Researcher: A binder for this bacterial ferritin/DPS domain protein faces a helical surface where oily side chains lie among charged ones. Covering the former sheds water, while covering the latter can leave a charge without a partner.

The target sequence: MENDGNFSDISKHQCLRDDNRESISPEQMLAELRADNRELTRCLRLTHVACEKHNDVATASSIENWIDETERRTWFLSETVRDL

The starting 72-residue minibinder: MSKSEIVRVFREMLETLEELVRIKGEKGAPEIEYYLKLFKEAIDRLDSDDSDETIAKAAMKIYRKLLRVLLQ

The predicted pose of the binder on its target:
Amino acid sequence: MENDGNFSDISKHQCLRDDNRESISPEQMLAELRADNRELTRCLRLTHVACEKHNDVATASSIENWIDETERRTWFLSETVRDL
Amino acid sequence: MSKSEIVRVFREMLETLEELVRIKGEKGAPEIEYYLKLFKEAIDRLDSDDSDETIAKAAMKIYRKLLRVLLQ
Repeated sequence: MENDGNFSDISKHQCLRDDNRESISPEQMLAELRADNRELTRCLRLTHVACEKHNDVATASSIENWIDETERRTWFLSETVRDL
Repeated sequence: MSKSEIVRVFREMLETLEELVRIKGEKGAPEIEYYLKLFKEAIDRLDSDDSDETIAKAAMKIYRKLLRVLLQ
């Protein structure tokens, strides 16, 4: 009637969008977890470079396994997000 | 969409974080030990009461804090 469109703009229909849609979106949570897991992989890769420079073969080997695990986790999280 | 798989992901991430803390020489650092304890507690609650999304959200915030401390 009288400018409900303007009211709609400012509120974004808070009762329909953020407030009622649950700010805990599963896909947002998993996407952030995936991003955080990728950052862990980066840290592991940097640490791996340092281990190779110092010929720390045992630690480097362990880091390689953890990198593989984190990359598999990133893949799993990507599939889970797509499933949502 | 598997709740138990989410818990497994968190537990695997905890194990990797613990190893990373050890490798980086941060074992025993008070802030890191505090957040590791909170992360483990949050995962345990999620495992026992896995219908509570607020626990999962808390676990992720704790993880994110830990990761940022370790990446600095």

Modeller: All the structures and binding effects we discuss are predictions, not experimental findings. The binder meets the target with its first and third helices. Each round edits the parent sequence, meaning the best design so far.

Researcher: Binder Glu12, in the first helix, forms a salt bridge with target Arg73. Binder Arg64, in the third, pairs with target Glu32 and touches Asp36. Would E12Y+R64N help or hurt?

Modeller: Hurt, badly, by prediction. No reliable bound arrangement emerges. Removing both charge pairs may be responsible, though the edits can't be judged separately.

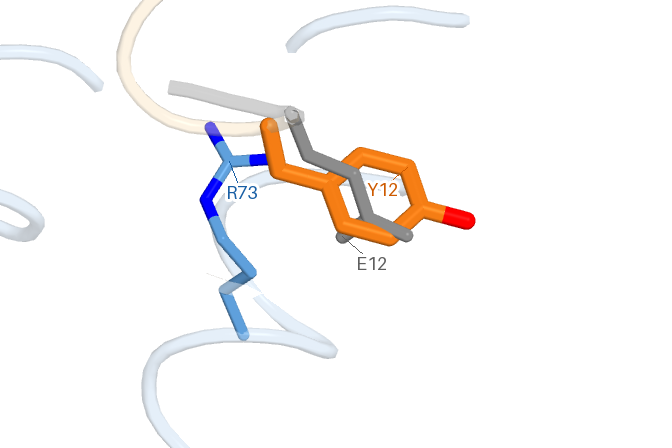
E12Y near target Arg73, overlaid on the parent's pose, with the old side chain gray, the new one orange and the target blue. Only one of the repeated predictions is pictured each time, with dashes for its possible hydrogen bonds; the text goes by what most predictions agree on, which may be fewer bonds.

Researcher: Binder Phe10, in the first helix, rests on target Leu33, and binder Tyr63, in the third, on target Asp36. Your call on F10D+Y63K: keep, cut, or indifferent?

Modeller: Cut; predicted binding worsens sharply, and the binder's placement becomes uncertain. Both rings give way to charges, which are probably costly to bury here.

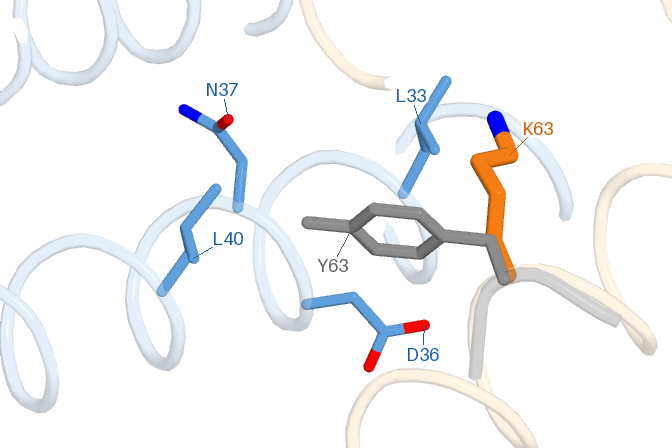
Y63K on the parent's pose, near target Leu33, Asp36, Asn37 and Leu40.

Researcher: Binder Lys57, in the third helix, lies against target Ile24. Predict the consequence of K57I.

Modeller: Probably much weaker engagement, with no dependable docking. Pairing isoleucines sounds reasonable, but this position may need a long, flexible side chain with a positive tip.

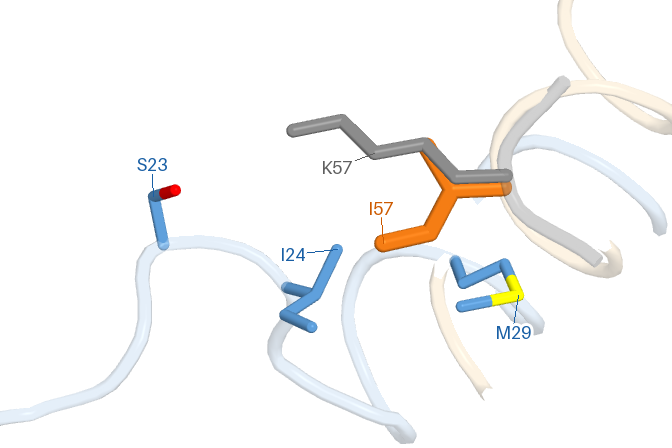
K57I on the parent's pose, near target Ser23, Ile24 and Met29.

Researcher: Binder Glu12 pairs with target Arg73, while nearby binder Thr16 hydrogen-bonds to that arginine and touches target Leu40. Is E12G+T16I a better binder than the parent sequence?

Modeller: Yes, it's predicted to be better, and both edits carry forward. Binder Ile16 nestles against target Leu40, Leu44 and Trp66. Binder Gly12 only grazes the arginine, and binder Met13 loses target Leu33. The added nonpolar packing plausibly outweighs the lost polar bonds, though neither edit is tested alone.

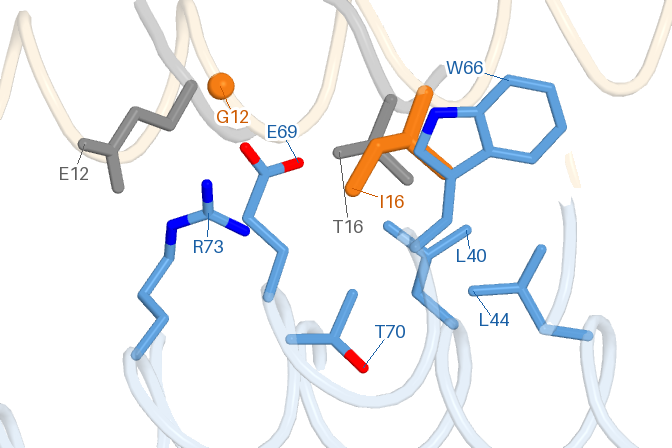
E12G+T16I with target Leu40, Leu44, Trp66 and Arg73.

Researcher: Binder Glu19, in the first helix, leans on target Trp66, and binder Arg64 now just brushes target Asp36. Does E19Q+R64E leave binding unchanged?

Modeller: No, computed binding drops steeply, leaving no trustworthy complex. Glutamate at binder position 64 may repel target Glu32 and Asp36, although E19Q could contribute.

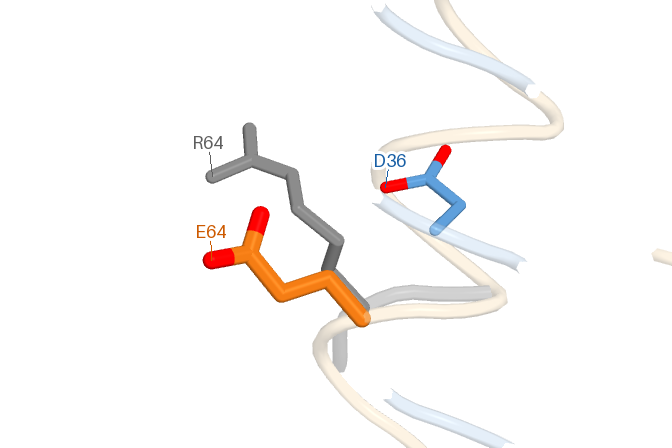
R64E on the parent's pose, beside target Asp36.

Researcher: Binder Glu19 touches target Trp66, and binder Ile23, a turn along, touches target Thr59, Ile63 and Trp66. Is E19L+I23S worse than the parent sequence?

Modeller: Yes, far worse in the prediction, with no settled placement. Small, polar serine probably can't cover the patch that isoleucine does, but the leucine's share is unknown.

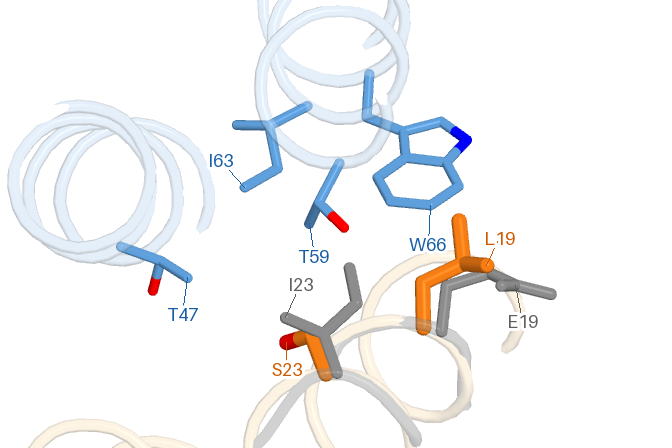
E19L+I23S on the parent's pose, near target Thr47, Thr59, Ile63 and Trp66.

Researcher: Binder Ile62, in the third helix, has no consistent target contact. Would I62F help or hurt?

Modeller: It's predicted to help, and joins the parent sequence. Phenylalanine makes no consistent contact either, so the interface doesn't explain the gain. It might improve the binder's internal packing.

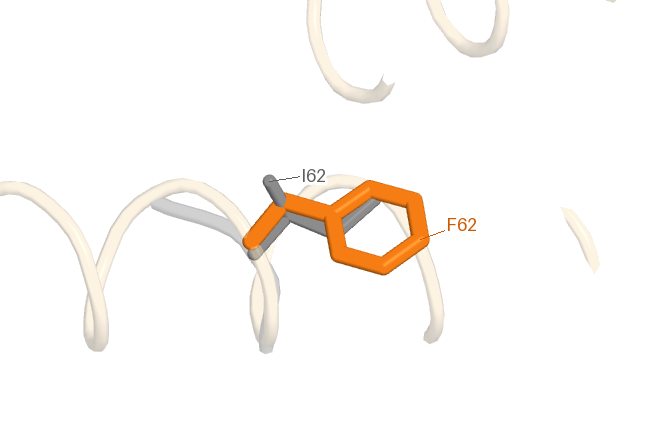
I62F, with the old binder overlaid on the new pose and no target residue near enough to draw.

Researcher: Binder Lys24, in the first helix, skims target Cys43 and Thr47. Binder Met60, in the third, spans target Met29, Glu32 and Leu33. K24E+M60I: keep, cut, or indifferent?

Modeller: Cut; modelled binding worsens greatly. Binder Glu24 hydrogen-bonds to target Thr47, and binder Val9 and Ala56 gain contacts, but binder Ile60 retains only target Leu33. Its shorter reach may be the cost, or the charge reversal may be.

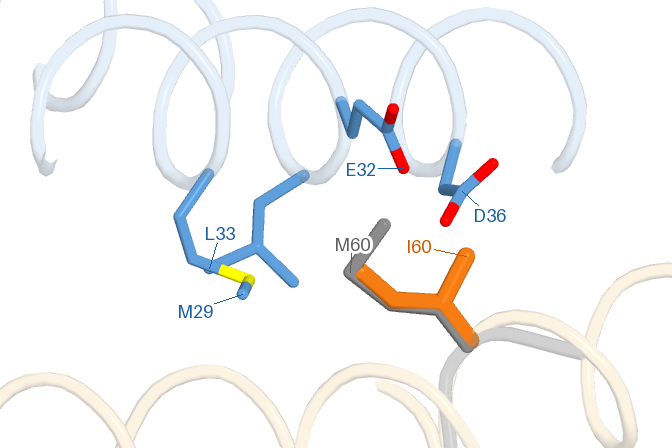
M60I near target Met29, Glu32, Leu33 and Asp36, with the old binder overlaid.

Researcher: Binder Ile16 sits against target Leu40, Leu44 and Trp66, while binder Arg68, in the third helix, has no regular target partner. What do you predict for I16L+R68Q?

Modeller: Probably weaker engagement. Binder Leu16 keeps target Leu40 and Trp66 but misses Leu44, and binder Met13 slips off target Leu40. Isoleucine's branching may fit better, though R68Q also removes a charge.

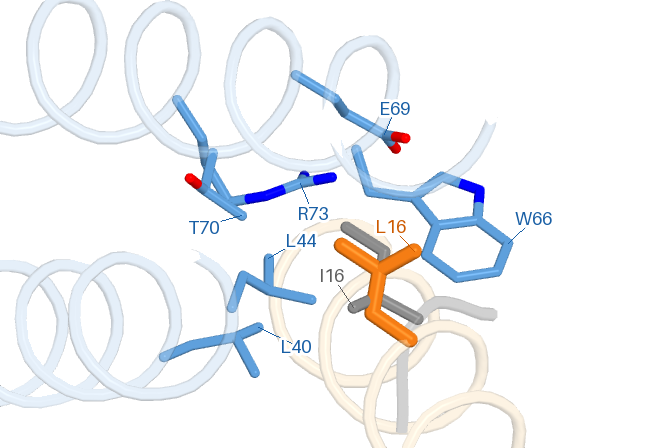
I16L among target Leu40, Leu44 and Trp66.

Researcher: Binder Arg64 now forms salt bridges with target Glu32 and Asp36. Is the R64Y version a better binder?

Modeller: No, it's expected to be much poorer, and no clear binding mode appears. This lone edit shows that the arginine matters to the prediction, presumably because it complements those acids as neutral tyrosine cannot.

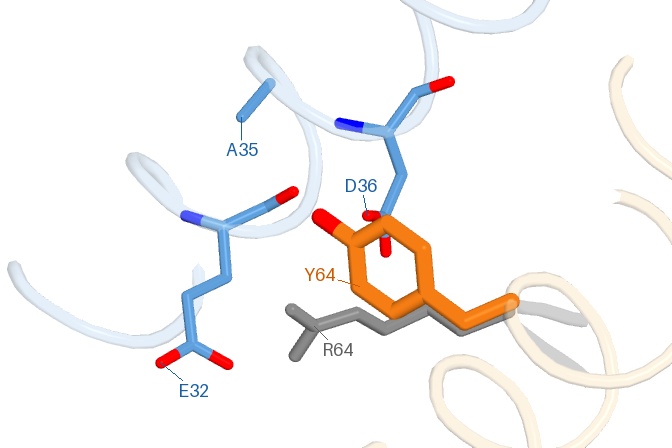
R64Y on the parent's pose, near target Glu32, Ala35 and Asp36.

Researcher: Binder Ile16 contacts target Leu40, Leu44 and Trp66, and binder Leu67, in the third helix, contacts target Glu39 and Leu40. Does I16Y+L67R leave binding unchanged?

Modeller: No, predicted binding falls a long way, and the docking is uncertain. Tyrosine may be too bulky, and arginine brings charge beside target Leu40; either could spoil that patch.

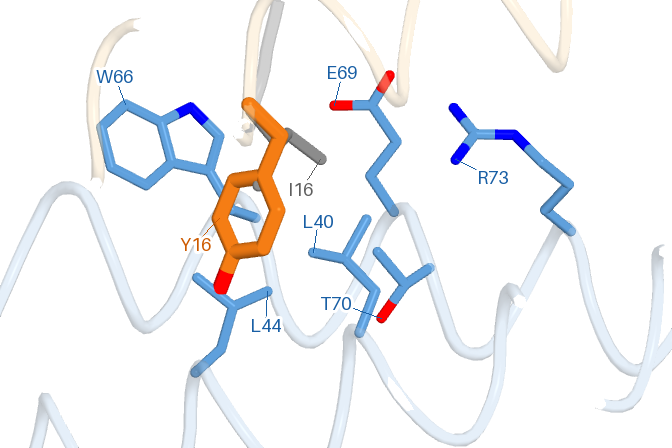
I16Y on the parent's pose, near target Leu40, Leu44 and Trp66.

Researcher: Binder Gly12 hardly reaches target Arg73, and binder Met60 covers target Met29, Glu32 and Leu33. Is G12K+M60L worse than the parent sequence?

Modeller: Yes, it's computed to be worse. Both positions keep their contacts, but elsewhere binder Met1, Met13 and Glu53 lose target Thr80, Leu40 and Ile24 respectively, while binder Ala56 gains target Met29. Leucine might shift the seating, or lysine might repel target Arg73.

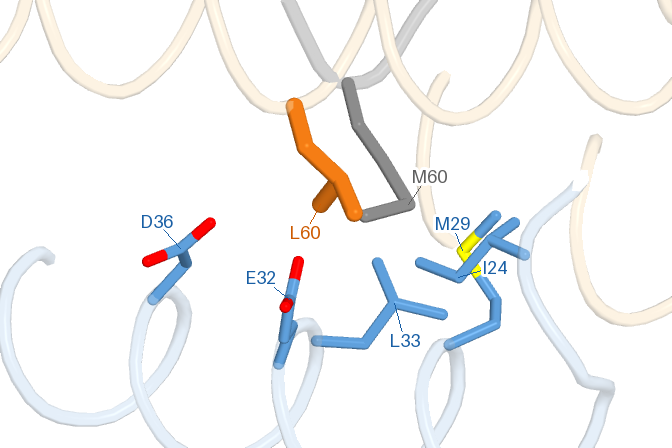
M60L beside target Met29, Glu32 and Leu33.

Researcher: In the third helix, binder Ala58 has no lasting target contact, while binder Tyr63 touches target Asp36 and hydrogen-bonds to its backbone. Would A58L+Y63F help or hurt?

Modeller: Help, greatly, by prediction, so both enter the parent sequence. Binder Phe63 gives up the hydrogen bond but lies against target Asp36 and Leu40, and binder Leu58 brushes target Gln14. Binder Ile6 and Met13 gain target Met29 and Asn37 respectively. The ring may settle better without its hydroxyl, or leucine may steady the fold; the credit can't be divided.

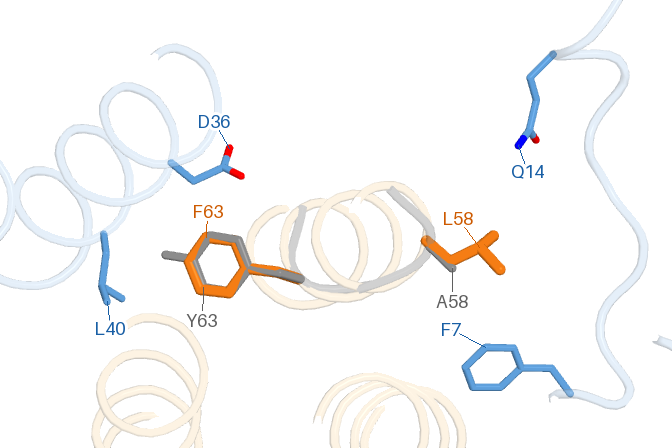
A58L+Y63F near target Phe7, Gln14, Asp36 and Leu40, with the old binder overlaid.

Researcher: Binder Glu5, early in the first helix, now lacks a steady target partner. Binder Leu71, ending the third, touches target Cys43. E5I+L71M: keep, cut, or indifferent?

Modeller: Indifferent; predicted binding is about flat, so the parent sequence stays. Binder Ile5 reaches target Phe76, and binder Met71 adds target Leu46. However, binder Met1 leaves target Phe76, Leu77 and Thr80, and binder Glu15 nears the like-charged target Glu69. Gains and losses may cancel.

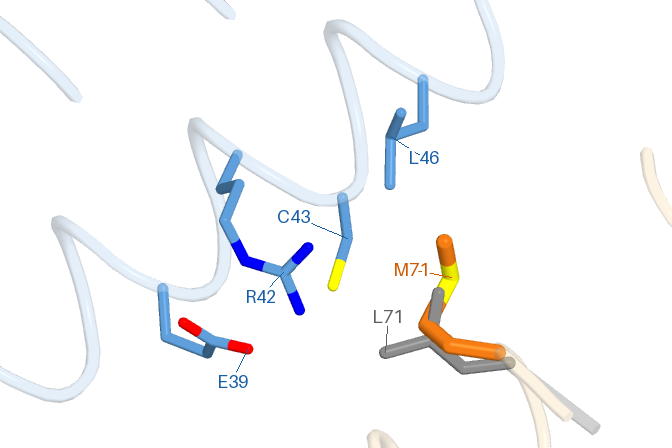
L71M with target Glu39, Arg42, Cys43 and Leu46.

Researcher: Binder Lys57 now rests on target Glu22, and binder Leu71 on target Cys43. Predict the consequence of K57R+L71M.

Modeller: Probably no real change in engagement, and neither edit is kept. Binder Arg57 touches target Ile24 but approaches the positive Arg21, while binder Met71 again adds target Leu46. Arginine preserves lysine's reach and charge, perhaps explaining why it is tolerated where isoleucine isn't.

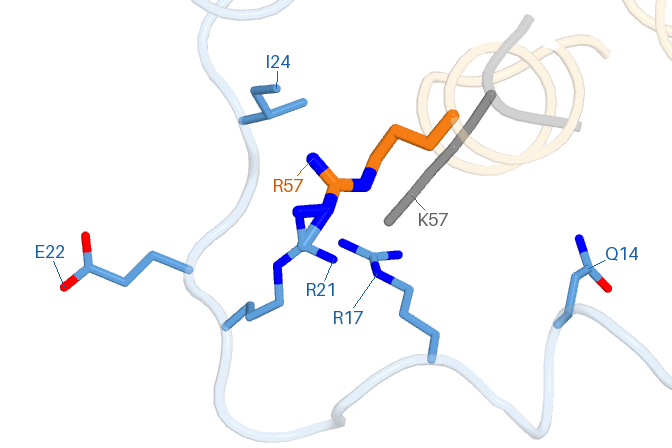
K57R near target Arg21, Glu22 and Ile24.

Researcher: Is L71M alone, replacing the leucine against target Cys43, better than the parent sequence?

Modeller: No, they're predicted to be on par, so leucine stays. Methionine touches target Cys43 and Leu46, but binder Met13 and Leu20 lose target Leu40 and Cys43 respectively. That looks like an even trade.

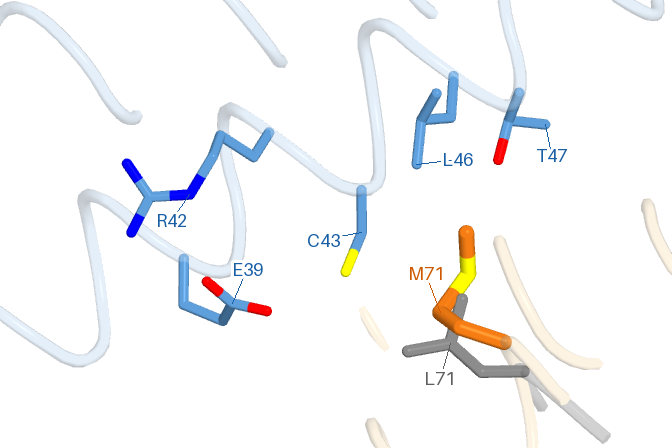
L71M near target Cys43, Leu46 and Thr47.

Researcher: Binder Glu19 lies on target Trp66, and binder Arg45, in the second helix, makes no persistent target contact. Does E19W+R45K leave binding unchanged?

Modeller: No, modelled binding goes down. Binder Trp19 spreads over target Thr59, Ser62, Ile63 and Trp66, while binder Lys45 stays unengaged. Target Trp66 gains binder Glu15 but loses binder Ile23, so the large ring may displace useful packing. An effect of R45K can't be excluded.

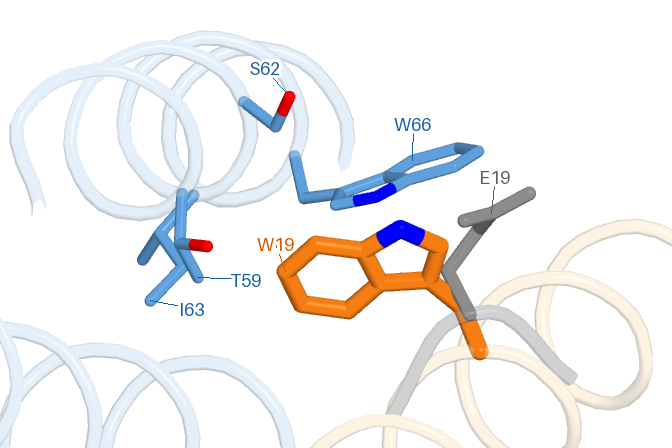
E19W against target Thr59, Ser62, Ile63 and Trp66.

Researcher: Binder Met13, in the first helix, contacts target Leu33, Asn37 and Leu40, and binder Phe63 contacts target Asp36 and Leu40. Is M13F+F63R worse than the parent sequence?

Modeller: Yes, predicted binding is far worse. Binder Phe13 trades target Leu33 for Asp36. Binder Arg63 touches target Leu33 and forms a salt bridge with Asp36, but leaves Leu40. Binder Leu20 and Leu67 both lose target Cys43. The new charge pair apparently can't repay the disturbed packing, whichever edit causes it.

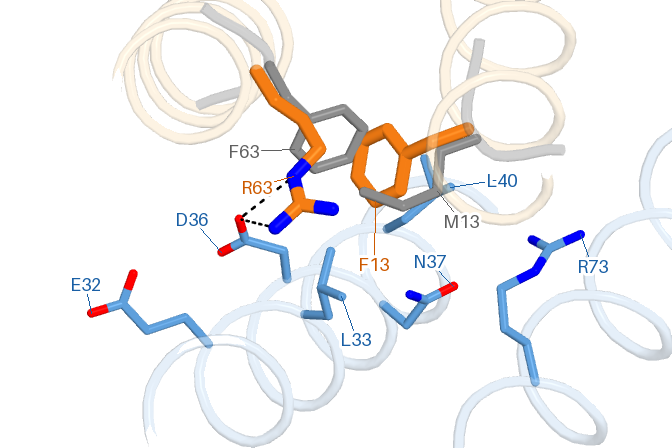
M13F+F63R among target Leu33, Asp36, Asn37 and Leu40.

Researcher: Which design comes out best overall?

Modeller: The one carrying E12G+T16I+A58L+I62F+Y63F. It is predicted to bind far better than the start, with a confidently modelled interface.

Its sequence: MSKSEIVRVFRGMLEILEELVRIKGEKGAPEIEYYLKLFKEAIDRLDSDDSDETIAKLAMKFFRKLLRVLLQ

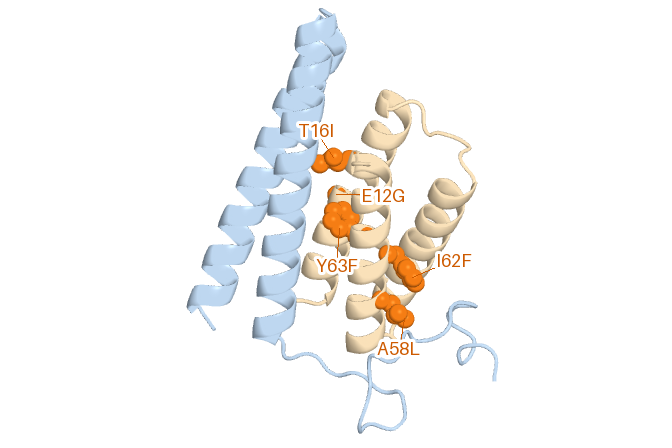
The final complex, with the target pale blue, the binder pale orange and side chains that differ from the start as orange spheres.

Researcher: What does this target want from a binder?

Modeller: The predictions favor a closely fitted nonpolar center around target Leu40, supplied by binder Met13, Ile16, Phe63 and Leu67. Isoleucine at binder position 16 also reaches target Leu44 and Trp66. On one side, binder Phe10 and Met60 cover target Leu33. On the other, binder Leu20 and Leu71 cover target Cys43, while binder Glu19 and Ile23 meet target Trp66.

They also favor arginine at binder position 64, facing target Glu32 and Asp36, and lysine or arginine at 57. Binder position 71 takes leucine or methionine, and 62 prefers phenylalanine to isoleucine despite lacking steady target contact.

The clearest things to avoid are replacing binder Arg64 and putting isoleucine at 57. Less certainly, because those edits come in pairs, the predictions disfavor charges at binder positions 10, 63 and 67, large rings at 13, 16 and 19, serine at 23, and branched replacements for Met60. Extra contacts aren't expected to improve binding when they cost existing packing.